Side-chain replacements at the interface of a minibinder with RsfS

The starting design was a helical minibinder of 94 residues, modelled against the ribosomal silencing factor RsfS from Spirochaetota. Its fifth helix lay across the target's strands, its sixth rested against a largely helical region near the target's C-terminus, and its second and fourth added further contacts.

Target sequence: MILTGGIVKTEIHEQARGCAKALSDGKGLEISIIDLTELGSWTDFFVVAGATSITHMRGLLRNLEEHAHLQGIAALRRPQLQEDDEWCLVDYGDFVVHIMSQGARQFYDLESLWHEGQIERLAE

Starting binder sequence: SEEEAEAAEEEGLSAEELVERLQEAARALYEDPTEANKRRVERLFIRALERLGYSEEQIERVRPFLKKPEQFASLMRGMDKNVLLAFIRMVADN

Structure prediction before any mutation:
């Protein structure tokens, strides 16, 4: 077991990283993982990725869903993505994935709400 | 009505108390997406901004972003009270 006091090597963290990698494979932009485990939040991680268009968002969602299926990770609710949506949220319970247009990413600015040490950024 | 009585009670709450109510309302909406639960989340979000001193003009810019309160419920579920307070300020300031 590699469980330490709220750091890196938990099974849930690795699931979030796997989903982040699937988004990176789909060319998701500026992918980050926000570690919420020390805050007593209802979920342990946010994964955030940018998309360039609704078509790109749909492709990222498809890649994410295929990866999650192969890993046996089920979403708590079926994600819905409408033509004018700028934000697709997929709630896996122990972590949540956010796929956002550039405008939504700037507006919500989720990463600014947490300390930089809680944020893991994937290499592009 | 019960909704009107609840709204009147909320006028006496601090911003911090409204954010606590908003967390609870978001969880309820996440678990049961009724129209009443949607209205409660929207009302508490707006009331918290009013209590924090945002102008009517600033609040009106935020209203379109509240049209999908179910997404906000899932998002807010990942935030403690302090993060949620910071989040609503950031949204209103942008």
């Amino acid at each position: 077991m590699i469980l330490t006091g709220g750091i890196v090597k938990t099974e849930i963290h690795e699931q979030a990283r796997g989903c982040a990698k699937a988004l990176s494979d789909g060319k998701g932009l500026e992918i980050s993982i926000i570690d919420l485990t020390e805050l007593g939040s209802w979920t342990d991680f946010f994964v955030v990725a940018g998309a360039t268009s609704i078509t790109h968002m749909r492709g990222l969602l498809r890649n994410l869903e295929e990866h999650a299926h192969l890993q046996g990770i089920a979403a708590l609710r079926r994600p819905q993505l409408q033509e004018d949506d700028e934000w697709c949220l997929v709630d896996y319970g122990d972590f949540v994935v956010h796929i956002m247009s550039q405008g939504a990413r700037q507006f919500y600015d989720l990463e600014s709400l947490w300390h930089e040490g809680q944020i893991e950024r994937l290499a592009e | 009505s019960e909704e009107e009585a609840e709204a009147a009670e909320e006028e006496g709450l601090s911003a911090e108390e409204l954010v606590e109510r908003l967390q609870e309302a978001a969880r309820a909406l996440y678990e049961d997406p009724t129209e009443a639960n949607k209205r409660r989340v929207e009302r508490l979000f707006i009331r918290a901004l009013e209590r924090l001193g945002y102008s009517e003009e600033q609040i009106e810019r935020v209203r379109p972003f509240l049209k999908k309160p179910e997404q906000f419920a899932s998002l807010m579920r990942g935030m403690d009270k302090n993060v949620l307070l910071a989040f609503i300020r950031m949204v209103a300031d942008n």

Binder L75 packed against target F46, W87 and L110, while binder V83, F87, M90 and V91 covered a hydrophobic stretch running from target F107 to W114. Salt bridges joined binder K68 to target D85 and binder R77 to target D91. All structures and outcomes here were computed, not measured. Each trial altered the best design so far, called the template, and was judged against it.

The first trial, L75->I in helix 5, reduced predicted binding. The binder could no longer be placed reliably, so the new contacts were unknown. Isoleucine branches closer to the backbone than leucine and may have fitted poorly against target F46 and W87.

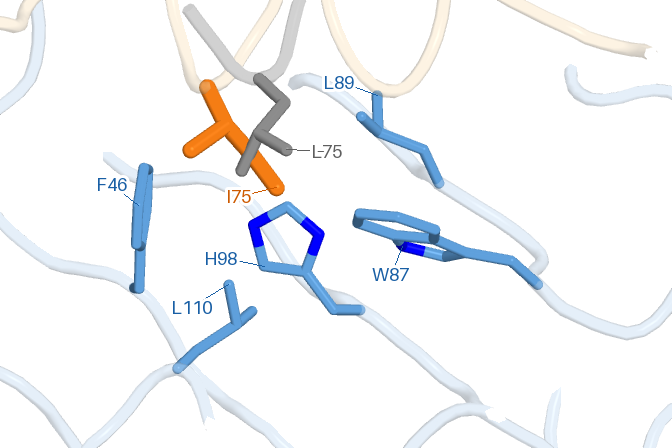
L75->I near target F46, W87, L89, H98 and L110, with the old side chain gray, the new one orange and target residues blue. In every panel, a dashed line is a polar contact in that particular model; the text counts only contacts that most of the models share.

Together, R27->I, G78->L and M90->H were predicted to weaken binding. In the template, R27 had touched target W42, the G78 backbone had hydrogen-bonded to target S41, and M90 had lain against target Y108, D109 and L113. No dependable pose emerged, and the loss could not be assigned to any one replacement.

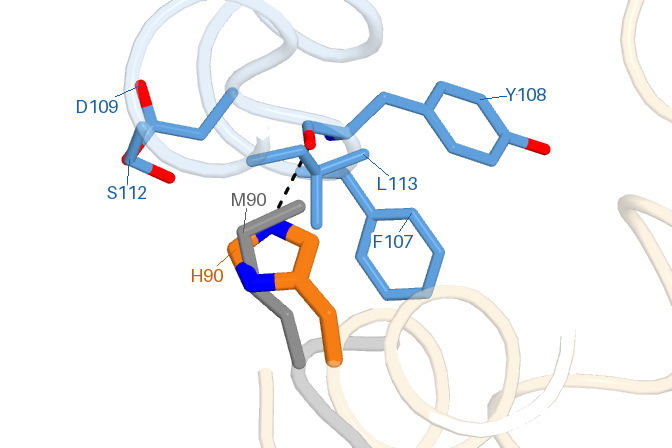
M90->H beside target Y108, D109 and L113.

With D80->S, in the loop after helix 5, predicted binding was greatly reduced and the binder's placement became uncertain. The aspartate had only grazed target L39 and S41, so its contacts did not explain the result. It may have helped to shape the turn into helix 6.

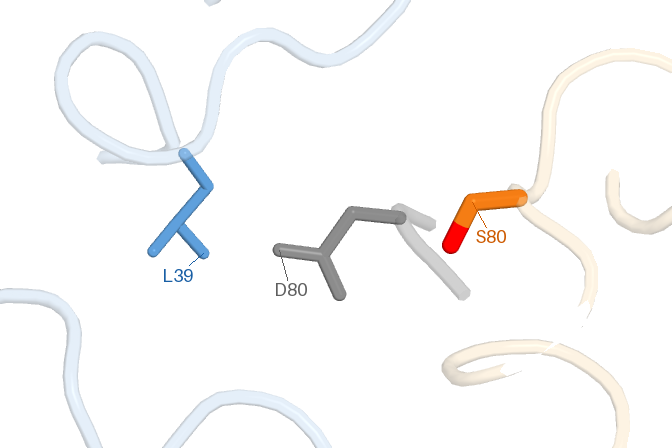
D80->S near target L39.

Y30->F in helix 2 was predicted to weaken binding. The tyrosine had packed against target L76 and R77 and hydrogen-bonded to target D91. Phenylalanine lacks the hydroxyl, which suggests that this bond helped, although the new complex was too uncertain to inspect.

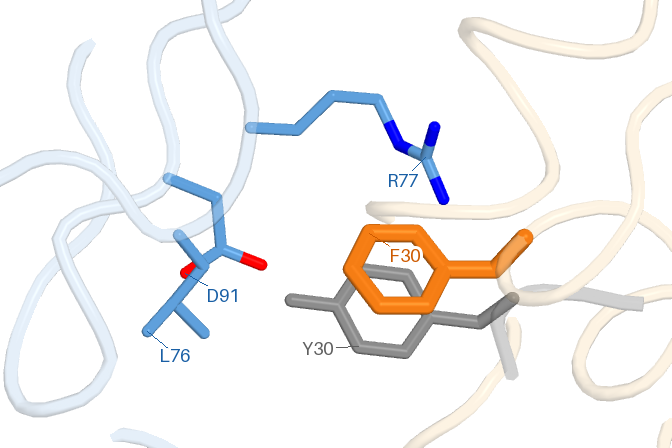
Y30->F with target L76, R77 and D91.

The combination of R77->E, A86->S and N94->S reduced predicted binding and left the pose in doubt. Binder R77 had paired with target D91, A86 had only brushed target L113, and N94 had hydrogen-bonded to the backbone of target F107. Repulsion between the new glutamate and target D91 was a plausible cause, but was not tested alone.

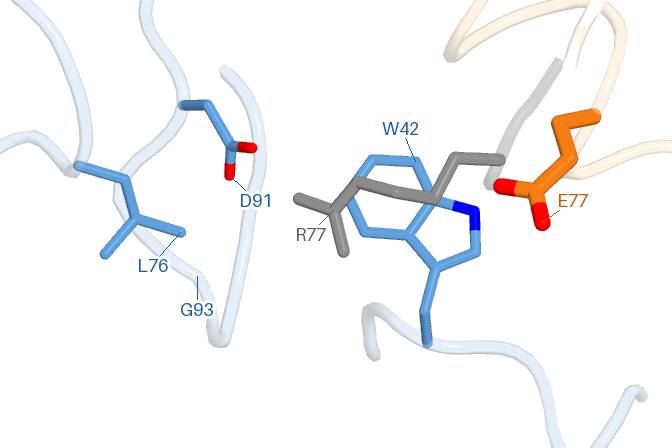
Binder R77->E near target W42, L76 and D91.

The combination of Q71->P, S74->A and M90->Q improved predicted binding and became the template. P71 lost a hydrogen bond to the backbone of target W87 but still packed against that residue, and A74 stayed on target L89. Q90 kept contact with target L113 and hydrogen-bonded to the backbone of target Y108 and D109, a role suited to its amide. Elsewhere, binder K68 gained a salt bridge to target D84, while binder R27, L75 and G78 lost contacts with target W42, L110 and S41, respectively. The new polar bonds may have outweighed these losses, but no single replacement could be credited.

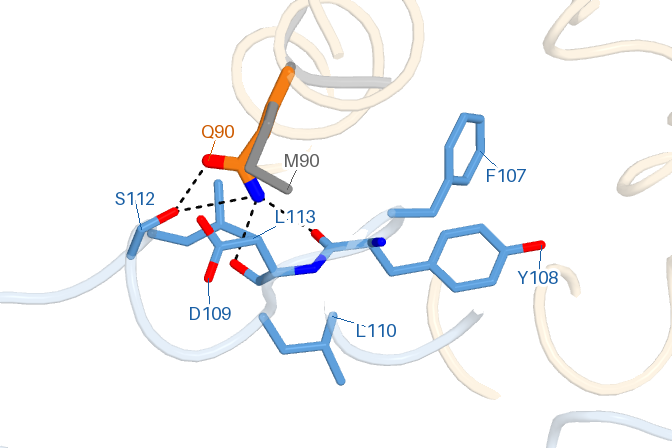
M90->Q alongside target Y108, D109, S112 and L113.

L75->Q was predicted to weaken binding severely, and no trustworthy pose was obtained. Leucine had rested on the rings of target F46 and W87, where a polar amide would probably be costly to bury. Taken with the isoleucine result, this suggested a need for both hydrophobicity and leucine's shape.

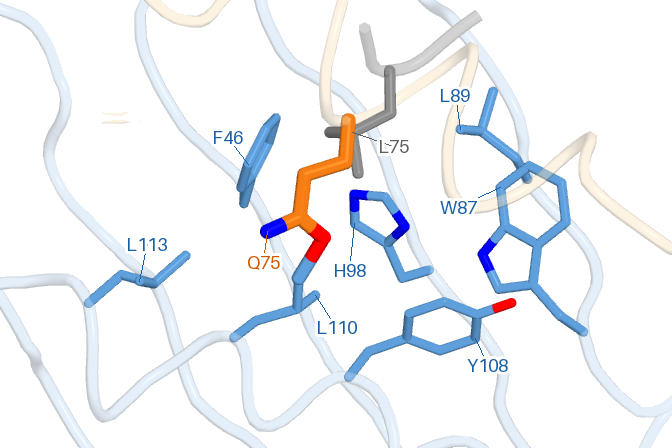
L75->Q among target F46, W87, L89 and L110.

After K68->F, predicted binding was reduced. This loop residue exchanged its salt bridges with target D84 and D85 for packing against target E86, W87 and Y108, and binder F87 lost contact with target L110. Despite some gains nearby, an aromatic ring apparently served this acidic target loop less well than a positive charge.

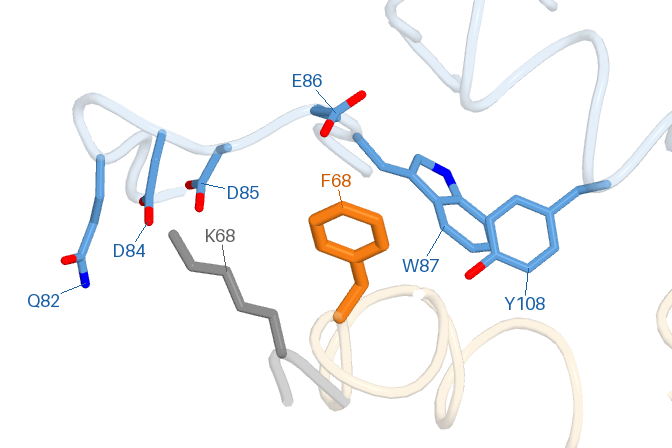
K68->F with target D84, D85, E86, W87 and Y108.

V91->R in helix 6 sharply reduced predicted binding. Like valine, arginine packed against target F107 and Y108, and it added hydrogen bonds to their backbone. However, binder F65 and F87 lost packing on target Y108 and L110, respectively, and binder Q90 lost its bond to target Y108. The long, charged side chain seemed to make its contacts at its neighbours' expense.

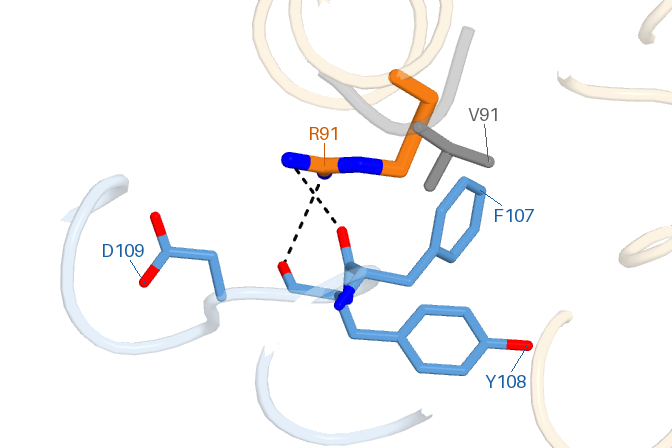
V91->R beside target F107, Y108 and D109.

M79->S left predicted binding essentially unchanged and was not kept. The methionine, in a loop, had only skimmed target W42 and L113, and serine stayed in faint contact with W42. Gains and losses elsewhere may have balanced. The losses included the bond from binder Y30 to target D91, which therefore seemed dispensable in this setting.

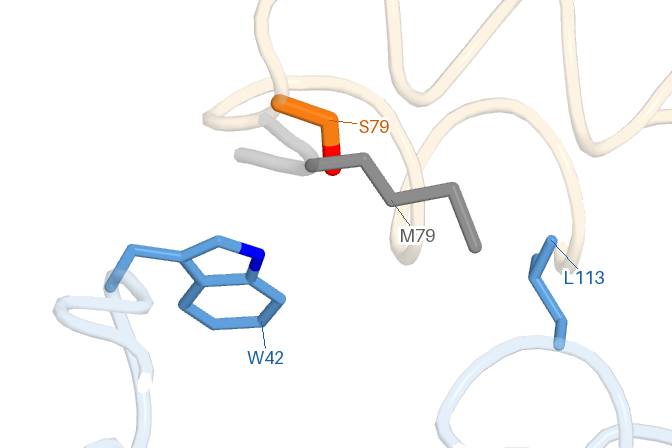
M79->S near target W42 and L113.

F72->A in helix 5 was predicted to strengthen binding and was carried forward. Phenylalanine had contacted target W87 and Y108, whereas alanine reached only W87. Binder V62 now packed against target F107, and binder P71 against target L89, so removing the bulky ring may have let the surrounding surface settle more closely.

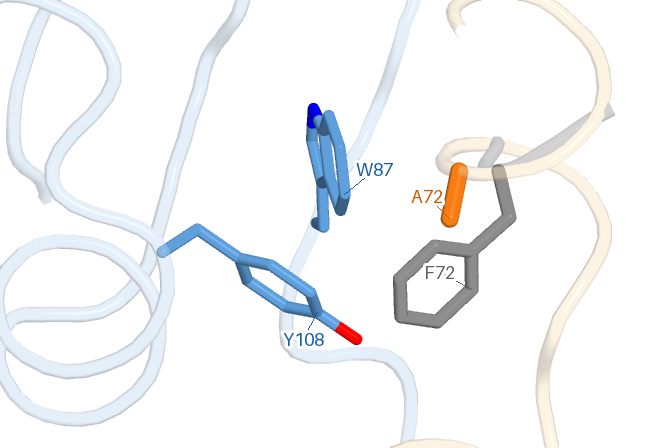
F72->A with target W87 and Y108.

When R77->K, Q90->M and N94->Q were made together, predicted binding was reduced. Lysine retained neither arginine's packing on target W42 nor its salt bridge to target D91. M90 still touched target L113, and Q94 target F107, but both positions lost their hydrogen bonds to the target backbone. Each replacement removed a polar interaction, and any of them could have contributed.

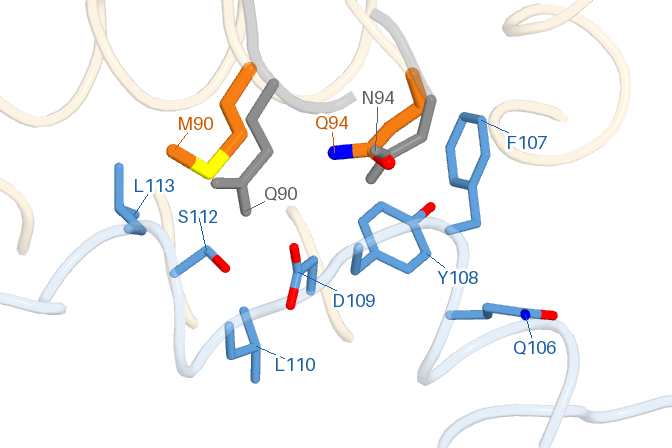
Q90->M and N94->Q along target Q106, F107, Y108, D109 and L113.

Predicted binding was about the same with V91->I, so the template kept valine. Both side chains packed against target F107 and Y108, and new contacts from binder L75 to target L89 and H98 brought no clear benefit. The site appeared to tolerate a slightly larger aliphatic group.

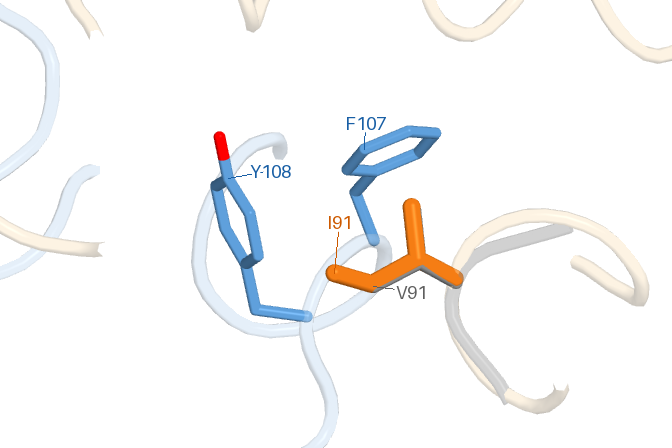
V91->I beside target F107 and Y108.

F65->R in helix 4 improved predicted binding and entered the template. Arginine preserved the packing against target F107 and Y108, lost a backbone hydrogen bond to Y108, and formed a salt bridge with target E86. Binder Q90 also gained a bond to target S112, although binder K68 lost its packing on target D84. Arginine probably suited this boundary because its long stem could lie on the aromatic rings while its charge reached the acidic loop.

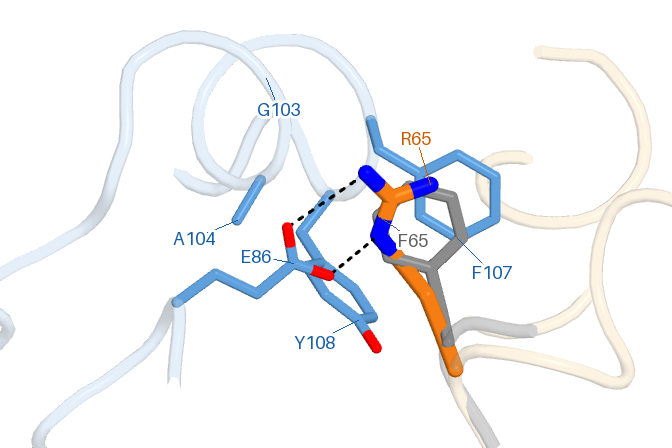
F65->R near target E86, F107 and Y108.

E31->T in helix 2 made no appreciable difference to predicted binding and was not retained. Glutamate had formed a salt bridge with target R77, which threonine scarcely reached, and the bond from binder Q90 to target S112 also disappeared. Neither interaction seemed to contribute much, perhaps because water competed for these polar groups.

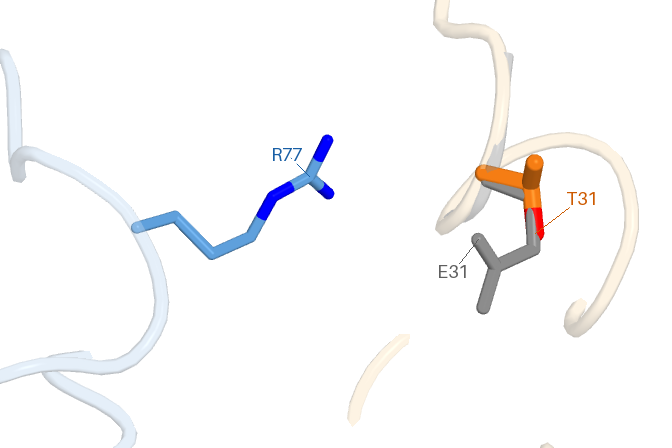
E31->T with target R77.

F87->E in helix 6 was predicted to weaken binding greatly. The ring had spanned target Y108, L110 and L113, while glutamate touched only L113. Lost packing and a charge placed on a hydrophobic patch were the likely causes.

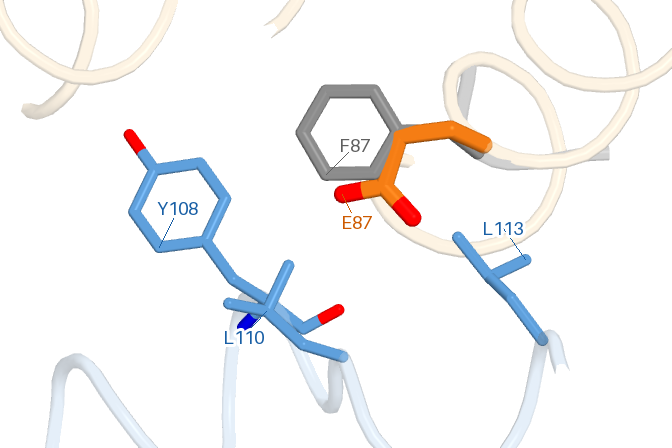
F87->E among target Y108, L110 and L113.

With V83->F, also in helix 6, predicted binding was strongly reduced. Phenylalanine kept valine's contact with target W114 and added target L113, while binder L75 gained target H98 and binder Q90 lost its bond to target S112. These changes did not account for so large an effect, though the ring may have been too bulky for the helix to sit well.

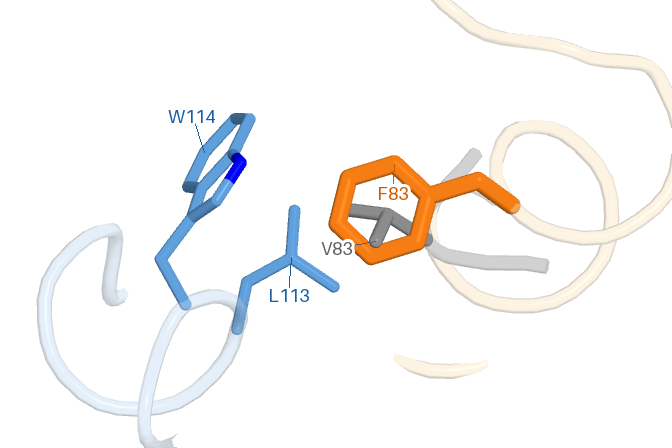
V83->F beside target L113 and W114.

Made jointly, R65->I, A72->G and Q90->K reduced predicted binding. I65 kept target F107 but lost Y108 and the salt bridge to E86, and G72 hardly reached target W87. K90 traded hydrogen bonds to the target backbone for a salt bridge with target D109. That new pair apparently did not offset the losses, and glycine may also have loosened helix 5, but the effects could not be separated.

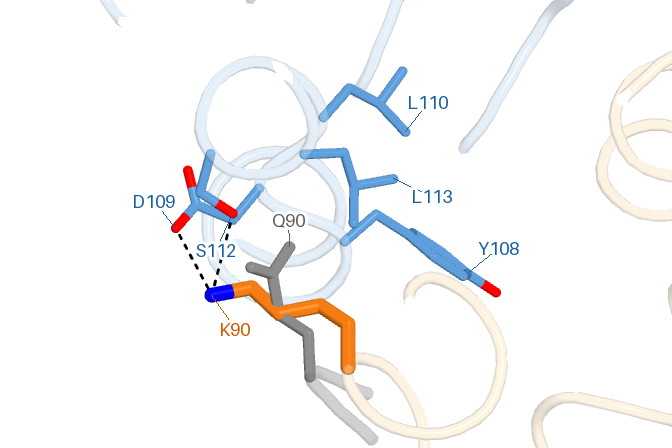
Q90->K near target Y108, D109, S112 and L113.

The best design overall carried F65->R, Q71->P, F72->A, S74->A and M90->Q. Its predicted binding was greatly improved over the start, and its interface was modelled with confidence.

Final binder sequence: SEEEAEAAEEEGLSAEELVERLQEAARALYEDPTEANKRRVERLFIRALERLGYSEEQIERVRPRLKKPEPAAALMRGMDKNVLLAFIRQVADN

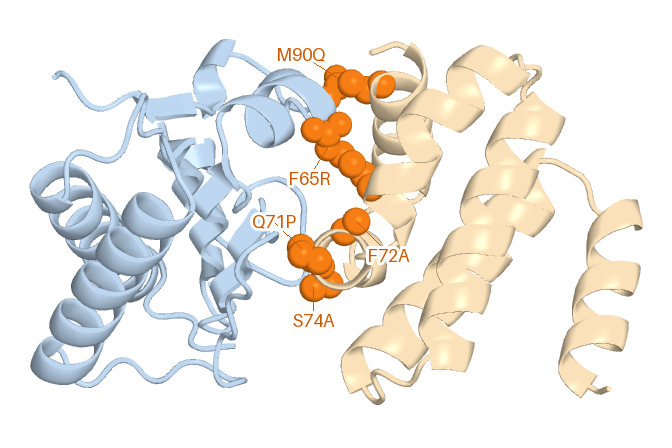
The whole final complex, with the target pale blue, the binder pale orange and the side chains that differ from the start as orange spheres.

For this target, the predictions favored a closely fitted hydrophobic centre. On the binder, this meant leucine at 75 against target F46 and W87, phenylalanine at 87 against target Y108, L110 and L113, a compact valine at 83 against target W114, and valine or isoleucine at 91 against target F107 and Y108. Alanine was preferred to phenylalanine at 72, beside target W87.

Around that centre, they favored positive charges facing the target's acids, with binder R65 at target E86, binder K68 at target D84 and D85, and binder R77 at target D91. Binder Y30 was preferred to phenylalanine, and the amides of binder Q90 and N94 bonded to the target backbone. Support for binder P71, A74, R77, Q90 and N94 came only from combined replacements, while binder positions 31 and 79 tolerated small polar residues. The predictions argued against polar or charged side chains at binder positions 75, 87 and 91, against aromatic bulk at 68, 72 and 83, and against serine in place of binder D80, even though that residue hardly met the target.